# Side-chain changes in a minibinder against a NUDIX domain protein

The surface covered by this binder, on a NUDIX domain-containing protein from Hyphomicrobiales, consisted of one face of a helix, a neighboring stretch of strand and a few loops. Small and aromatic side chains lay in the middle, with charged ones, mostly arginines, around the rim.

Target sequence: MAGNTQTDTADKGDGDLNKEAKRGPADGPLLRPKDAATLILIDRSGSEPALLMGKRHTAHAFMPDTYVFPGGRRDRDDWRIPVSDELHPEVEDRLMRRMAKPASARARALAVAAIRETHEEVGILVAGPGPVSSHQNWNAFARQSLAPRLSPLRYIARAVTPPGRTRRFDTRFFACFRDEIGPAEAESSNELLDLRWVGLSEVPSVDMPRITQAIITELASELERDASLPFGRPVPFYQARHGRFIRELL

The starting binder, 67 residues long: MELIFDVTVRDEEGKVLAEREAIFPSPETDAASIKDDKGNIYNVWRVGKMILIISDDGDFVQPQKIN

Modelled complex:
């Protein structure tokens, strides 16, 4: 099943981690979920918190236009990228809970993936001073003598695509506040269009994937409890267990 | 102390599929379940001032305000 299977080119979707995947053949092989990471950028400067969202590029539009957060799959090289600082220990600990092969490097790589995908899709650098990378995906950081900065990231939720789907992701949802990240400028990209800061009061009127609605419900509840989003809160974990899709806390 | 909340499950067109009470045995309990007339099971979680209604297969998610 997992170890030797490689389907990276033929099975690539449009990168939408939260899209509901189609059911596959009933007797087909069970797919192992691919590690993925998403970053919710929060602007708290206005009268209510607002979340950065956009629409996936229409060239891949087999589905209605829906708003999603920036994110994508973890790359093989993400564990090698030097960082400006490390994850908060409480975040690292919760990332390692229910991880098949727990390791600090694996937790770090998920956070690095979230930051890489955010820059690729919305042009924002979550960065601080630090050792520069020669990897081409990190040129924008390197030109400014910056490295990805992990310490502001909160771990909001984890969701695993149910079995029997044609694509499966094990997605970690991170969040950080815009006012806590380094000198970054937003730039449009081809991957995520119609960038929009969606206020929490607007969420019911915005078309978005169903799991995204659950994640925003979780985030909104935490922001109401404590607007600073402390690092040590339990993390909701959505997955299929014994044929049922359930919510647990990490 | 038992907590009871009215739950309305709607399909994508807004048609009511079920109206039930979700019963949480104590304030520390955040999970319950309900069943519609066809026997479909929905898990109901308390999340702050909201409940999340999620079908057993994960293909349905409906947030609802707690009254």
């Amino acid at each position: 099943m997992a170890g030797n299977t490689q389907t990276d080119t033929a099975d690539k979707g449009d990168g939408d981690l939260n899209k509901e995947a189609k059911r596959g053949p009933a007797d087909g092989p069970l797919l192992r979920p691919k590690d993925a990471a998403t970053l919710i950028l929060i602007d708290r400067s206005g009268s209510e918190p607002a979340l950065l969202m956009g629409k996936r590029h229409t060239a891949h539009a087999f589905m209605p236009d829906t708003y999603v957060f920036p994110g994508g799959r973890r790359d093989r090289d993400d564990w090698r990228i030097p960082v400006s600082d490390e994850l908060h220990p409480e975040v690292e600990d919760r990332l390692m809970r229910r991880m098949a092969k727990p390791a600090s490097a694996r937790a770090r790589a998920l956070a690095v993936a979230a930051i890489r995908e955010t820059h690729e899709e919305v042009g924002i650098l979550v960065a601080g001073p630090g050792p520069v990378s020669s990897h081409q995906n990190w040129n924008a950081f390197a030109r400014q003598s910056l490295a990805p900065r992990l310490s502001p990231l909160r771990y909001i939720a984890r969701a695993v695509t149910p079995p029997g789907r044609t694509r499966r992701f094990d997605t970690r949802f991170f969040a950080c506040f815009r006012d806590e990240i380094g000198p970054a400028e937003a730039e449009s990209s081809n991957e995520l269009l119609d960038l929009r800061w969606v206020g929490l009061s607007e969420v019911p009127s915005v078309d978005m994937p169903r799991i995204t609605q659950a994640i925003i419900t979780e985030l909104a509840s935490e922001l109401e409890r404590d607007a600073s989003l402390p690092f040590g809160r339990p993390v909701p974990f959505y997955q299929a267990r014994h044929g049922r899709f359930i919510r647990e806390l990490l | 102390m038992e907590l009871i909340f009215d739950v309305t499950v709607r399909d994508e067109e807004g048609k009511v599929l079920a109206e039930r009470e979700a019963i949480f045995p104590s304030p520390e309990t955040d999970a319950a379940s309900i069943k519609d007339d066809k026997g479909n099971i929905y898990n109901v979680w308390r999340v702050g001032k909201m409940i999340l209604i999620i079908s057993d297969d994960g293909d349905f998610v409906q947030p609802q305000k707690i009254n």

All structures and effects on binding were computed, and none was measured. Each variant was built from the best design so far, called the reference, and compared with it.

## Asparagine 43 to glutamate, isoleucine 54 to methionine

Changing asparagine 43 to glutamate and isoleucine 54 to methionine was predicted to impair binding severely. Binder Asn43 had hydrogen-bonded to target Arg244 and the Phe245 backbone, while binder Ile54 lay against target Tyr238 and Phe245. The variant could not be placed reliably, and either change might have disturbed the fit along the target's strand.

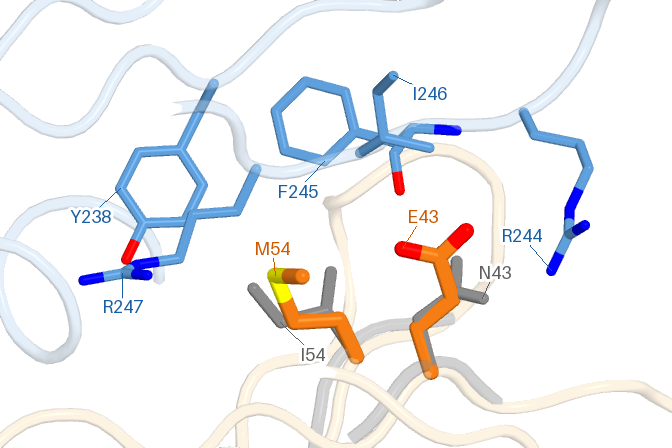
Asparagine 43 to glutamate and isoleucine 54 to methionine, laid onto the reference pose, with old side chains gray, new ones orange, and target residues including Tyr238, Arg244 and Phe245 blue. These views use one predicted model apiece and draw its polar contacts as dashes; the text follows the consensus of the predictions, so the two can differ.

## Aspartate 56 to methionine, proline 63 to tyrosine

Predicted affinity fell sharply with aspartate 56 to methionine and proline 63 to tyrosine. Binder Asp56 had formed a salt bridge with target Arg244 and a backbone hydrogen bond with Phe245, whereas binder Pro63 only grazed the helix. No dependable complex emerged, perhaps because bulkier residues reshaped these loops.

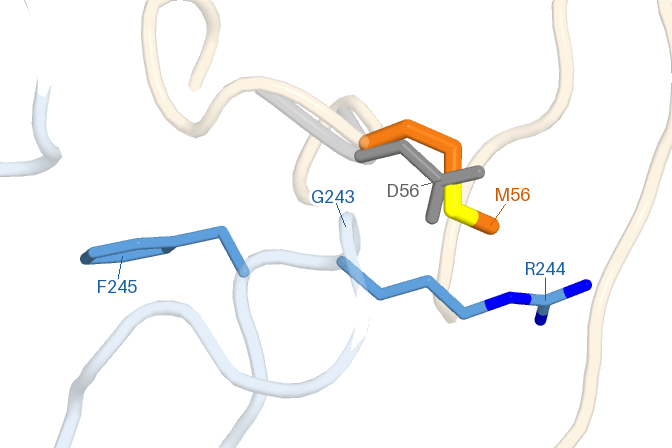
Aspartate 56 to methionine, beside target Gly243, Arg244 and Phe245.

## Aspartate 59 to arginine, proline 63 to glutamine

Aspartate 59 to arginine with proline 63 to glutamine was computed to be unfavorable. Binder Asp59 had paired with target Arg23 and Arg165. Arginine put a positive charge beside both, and the salt bridge from binder Asp57 to target Arg23 also disappeared. Binder Gln63 gained a hydrogen bond to target Thr217, but repulsion probably outweighed it.

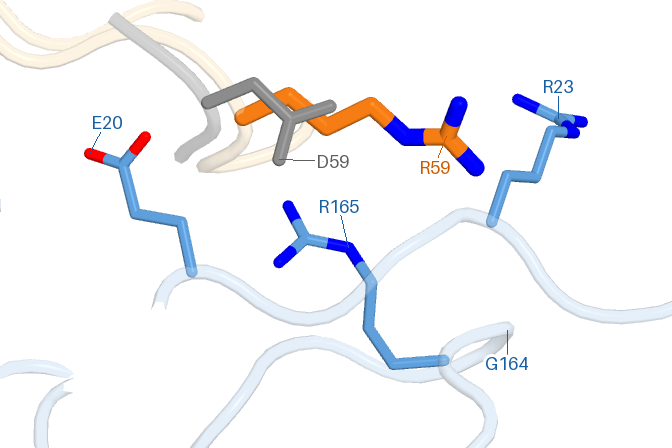
Aspartate 59 to arginine, near target Glu20, Arg23 and Arg165.

## Aspartate 57 to alanine, phenylalanine 60 to glutamate

With aspartate 57 to alanine and phenylalanine 60 to glutamate, predicted binding was greatly reduced. Alanine could not keep binder Asp57's salt bridge to target Arg23. Binder Phe60 had only brushed target Arg210, but exchanging its ring for a charge may also have mattered. The variant's position was too uncertain to tell.

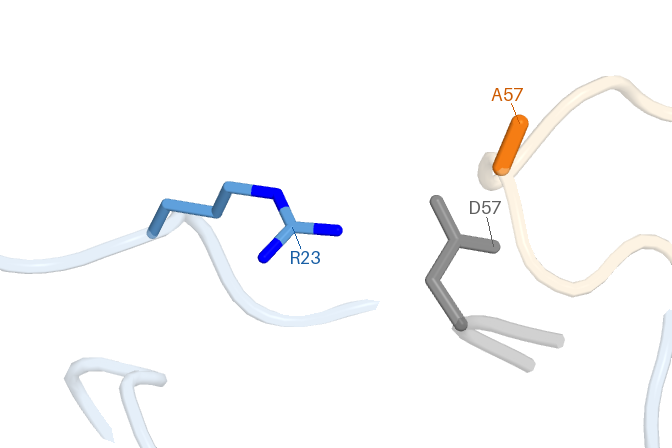
Aspartate 57 to alanine, overlaid on the reference pose near target Arg23.

## Aspartate 30 to tyrosine, aspartate 57 to tryptophan

Changing aspartate 30 to tyrosine and aspartate 57 to tryptophan lowered predicted affinity steeply. These binder aspartates had paired with target Arg247 and Arg23, respectively. No convincing binding mode remained, plausibly because neutral rings could not complement the positive rim as the carboxylates had.

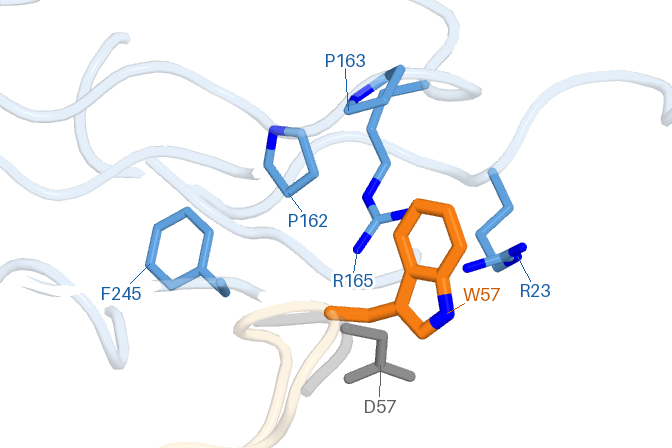
Aspartate 57 to tryptophan, with target Arg23, Pro162, Arg165 and Phe245.

## Leucine 52 to methionine, serine 55 to alanine

Leucine 52 to methionine together with serine 55 to alanine was predicted to impair binding. Binder Leu52 had rested on Ala214 and Thr217 of the target helix, while binder Ser55 scarcely reached target Phe245. Both changes were chemically mild, and the unreliable placement of the variant left the loss unexplained.

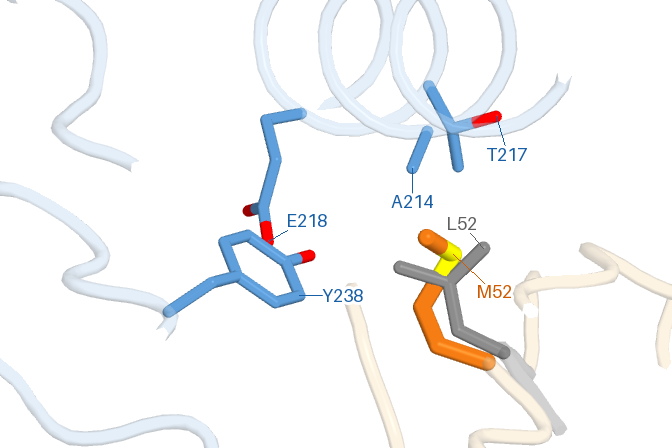
Leucine 52 to methionine, among target Ala214, Thr217, Glu218 and Tyr238.

## Lysine 49 to tyrosine, aspartate 57 to glutamine

Predicted binding was reduced by lysine 49 to tyrosine and aspartate 57 to glutamine. Binder Tyr49 still leaned on target Glu224 but lacked the lysine's salt bridge. Binder Gln57 gave up the aspartate's links to target Arg23 and Arg165 for a hydrogen bond to the Gly243 backbone. Neutral contacts apparently did not repay the lost charge pairs.

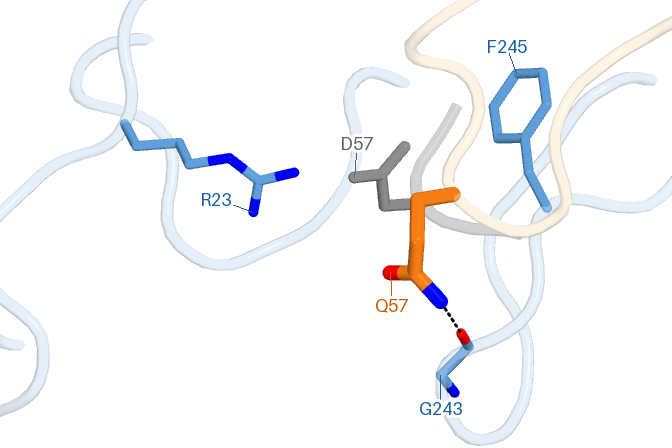
Aspartate 57 to glutamine, with target Arg23, Gly243 and Phe245.

## Isoleucine 54 to leucine, valine 61 to tyrosine

With isoleucine 54 to leucine and valine 61 to tyrosine, predicted affinity rose sharply, and this variant became the reference. Binder Leu54 kept the contacts with target Tyr238 and Phe245, while binder Tyr61 touched target Arg210 less than valine had.

The main difference appeared next door, where binder Phe60 now settled against target Arg210, Ile211 and Ala214, although binder Asp59 lost its backbone hydrogen bond to Arg210. The gain may have come from a loop rearrangement that seated the phenylalanine, but neither change was tested alone.

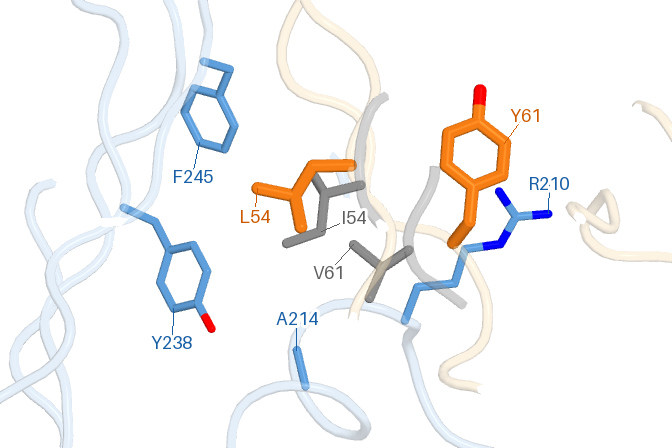
Isoleucine 54 to leucine and valine 61 to tyrosine, with target Arg210, Ala214, Tyr238 and Phe245.

## Aspartate 11 to glutamate, tryptophan 45 to glutamate

Aspartate 11 to glutamate with tryptophan 45 to glutamate was computed to be highly unfavorable. Binder Asp11 had made a backbone hydrogen bond to target Arg210, and binder Trp45 had covered target Ile246 and Arg247. Losing the broad indole surface seemed the likelier cause, though no trustworthy complex was available to check.

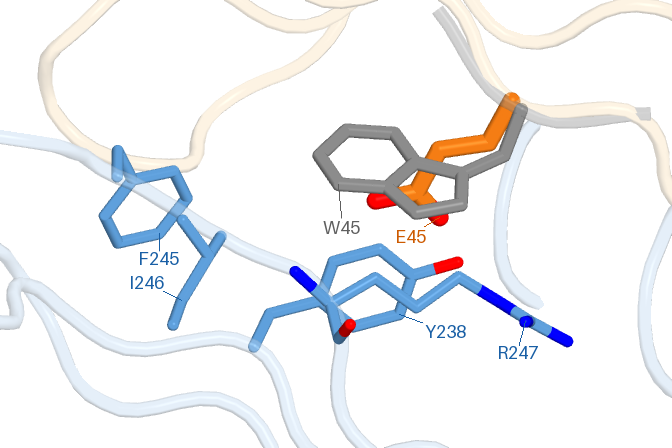
Tryptophan 45 to glutamate, superposed on the reference pose by target Ile246 and Arg247.

## Glycine 58 to glutamate, tyrosine 61 to aspartate

Changing glycine 58 to glutamate and tyrosine 61 to aspartate greatly reduced predicted binding and left the binder's position unresolved. Binder Gly58 had lightly touched target Glu20, Pro162, Arg165 and Phe245, and binder Tyr61 had made little contact. The cost may therefore have lain in loop shape, or in adding charge to an already acidic loop.

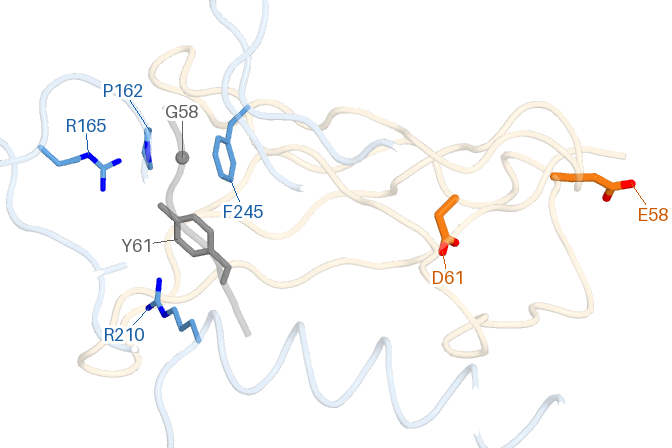
Glycine 58 to glutamate and tyrosine 61 to aspartate, laid onto the reference pose with target Pro162, Arg165, Arg210 and Phe245.

## Leucine 52 to tyrosine, phenylalanine 60 to tyrosine

Predicted affinity fell steeply with leucine 52 to tyrosine and phenylalanine 60 to tyrosine. Binder Phe60 had nestled among target Arg210, Ile211, Ala214, Tyr238 and Phe245, with binder Leu52 nearby on the helix. The variant found no clear seat, suggesting that this largely nonpolar patch had little room for extra bulk or hydroxyl groups.

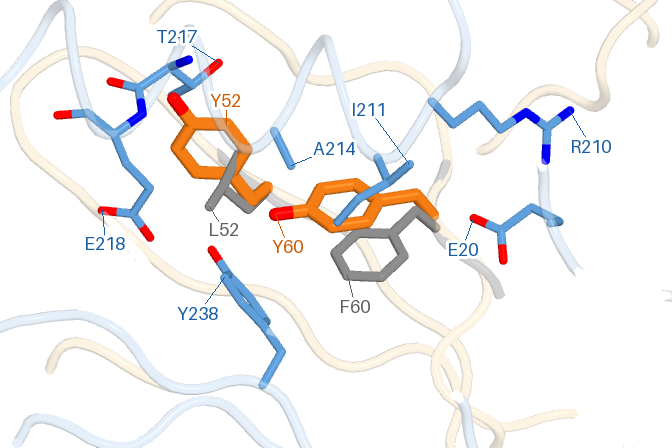
Leucine 52 to tyrosine and phenylalanine 60 to tyrosine, overlaid on the reference pose with target Arg210, Ile211, Ala214 and Thr217.

## Asparagine 43 to isoleucine, glycine 58 to isoleucine

Asparagine 43 to isoleucine with glycine 58 to isoleucine was predicted to impair binding severely. Both binder residues had only skimmed the target in the reference, so lost contacts explained little, and the new arrangement was uncertain. A branched side chain at binder position 58 may have crowded the target or prevented a turn that glycine allowed.

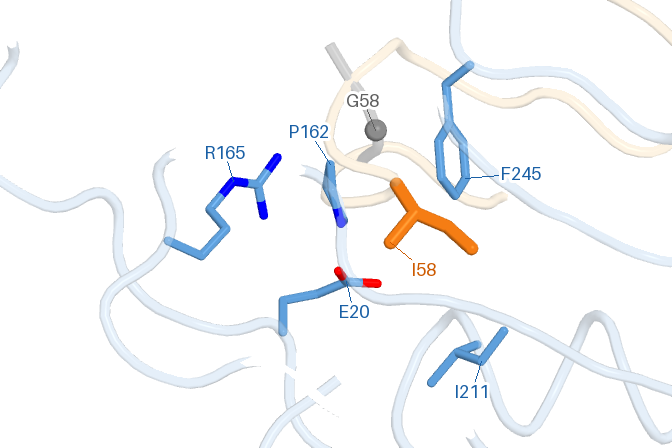
Glycine 58 to isoleucine, set on the reference pose near target Pro162, Arg165, Ile211 and Phe245.

## Leucine 52 to glutamate, leucine 54 to proline

Changing leucine 52 to glutamate and leucine 54 to proline was computed to be strongly unfavorable. These binder leucines had spanned target Ala214, Thr217, Tyr238 and Phe245. Glutamate is costly to bury and proline disrupts strands, so either could account for the lack of a well-defined complex.

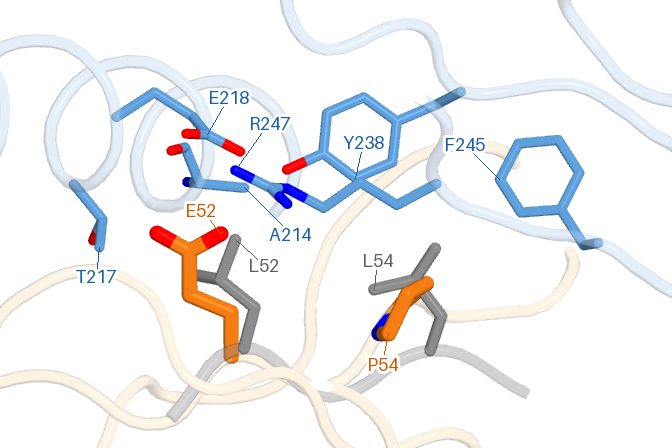
Leucine 52 to glutamate and leucine 54 to proline, laid onto the reference pose with target Ala214, Thr217, Tyr238 and Phe245.

## Aspartate 11 to glutamate, aspartate 59 to leucine

With aspartate 11 to glutamate and aspartate 59 to leucine, predicted binding was much reduced, and the binder could not be positioned with confidence. Leucine could not maintain binder Asp59's salt bridges to target Arg23 and Arg165. That seemed the likelier cause, although both variants carrying binder Glu11 fared badly.

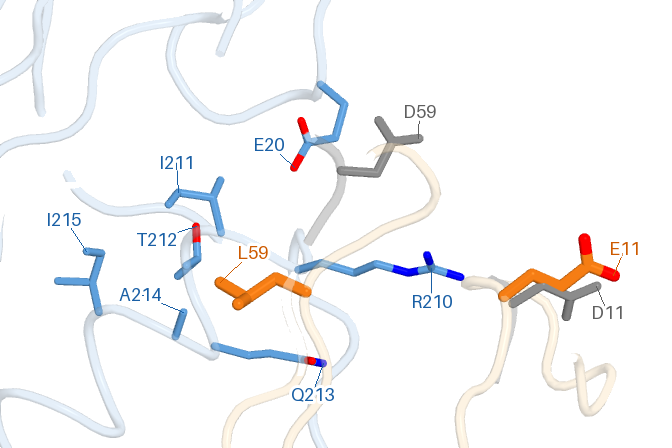
Aspartate 11 to glutamate and aspartate 59 to leucine, superposed on the reference pose with target Glu20, Arg210 and Ile211.

## Aspartate 56 to asparagine, phenylalanine 60 to leucine

Aspartate 56 to asparagine with phenylalanine 60 to leucine caused a large fall in predicted affinity. Binder Asn56 preserved the contacts with target Arg244 and Phe245. Binder Leu60 still met target Arg210 and Ile211 but no longer lay against Ala214, Tyr238 or Phe245, suggesting that it underfilled the space between helix and strand.

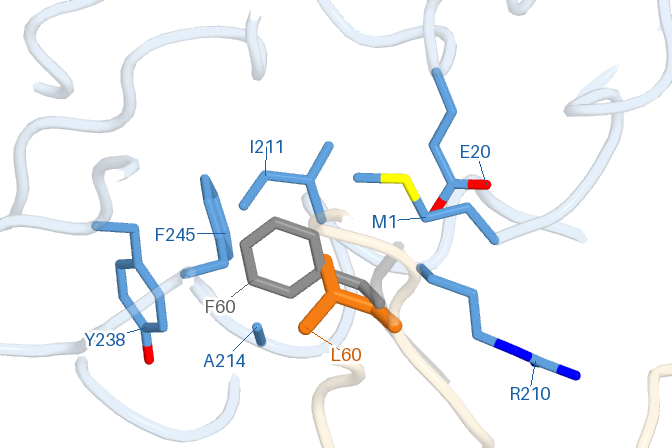
Phenylalanine 60 to leucine, with target Arg210, Ile211, Ala214, Tyr238 and Phe245.

## Leucine 54 to isoleucine, aspartate 56 to asparagine

With leucine 54 to isoleucine and aspartate 56 to asparagine, predicted binding was improved, and both changes were kept. The restored binder Ile54 still rested on target Tyr238 and Phe245. Binder Asn56 retained only light contact with the target, while binder Gln62 came to lie against target Arg210. A small shift of the binder might explain the gain, though the contacts did not settle this. The result also pointed to Leu60 as the main liability in the preceding variant.

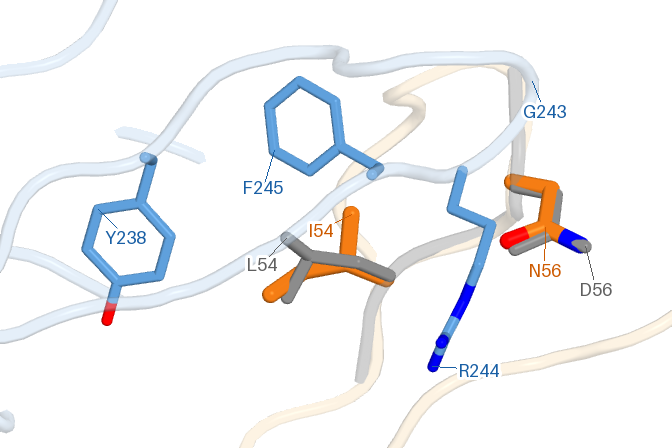
Leucine 54 to isoleucine and aspartate 56 to asparagine, with target Tyr238, Gly243, Arg244 and Phe245.

## The resulting design

That variant was the best overall: MELIFDVTVRDEEGKVLAEREAIFPSPETDAASIKDDKGNIYNVWRVGKMILIISNDGDFYQPQKIN

Its predicted binding was greatly improved over the start, and its modelled interface was well defined. The only net changes were aspartate 56 to asparagine and valine 61 to tyrosine.

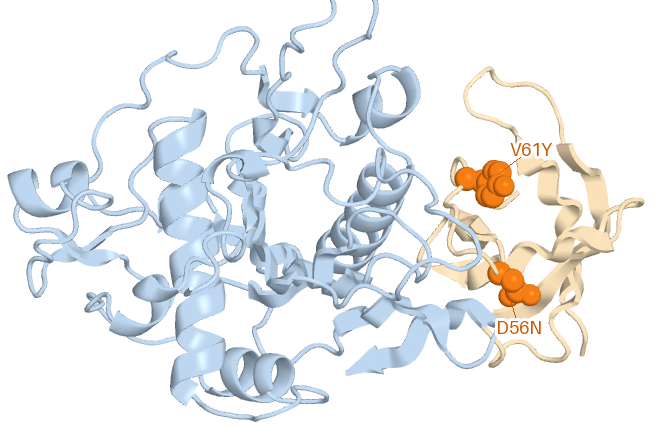
The whole final complex, with the target pale blue, the binder pale orange and side chains that differ from the start as orange spheres.

## What this target wants from a binder

The predictions favored a closely fitted nonpolar center: binder Phe60 between the target's helix and strand, Leu52 on the helix, and isoleucine or leucine at position 54 against target Tyr238 and Phe245. Binder Trp45 extended this surface over target Ile246 and Arg247.

Around it they favored complementary charges, with binder Asp57 and Asp59 near target Arg23 and Arg165, binder Asp30 at target Arg247, and binder Lys49 at target Glu224. Binder position 56 did not need its charge. Binder Gly58 and Tyr61 made little contact and may have served to shape the loop around Phe60.

The predictions argued against a positive charge at binder position 59, removal of the other paired charges, bulk at position 58, leucine or tyrosine at position 60, and acids or proline in the nonpolar center. Because the changes came in pairs, each of these single-position preferences remained an inference.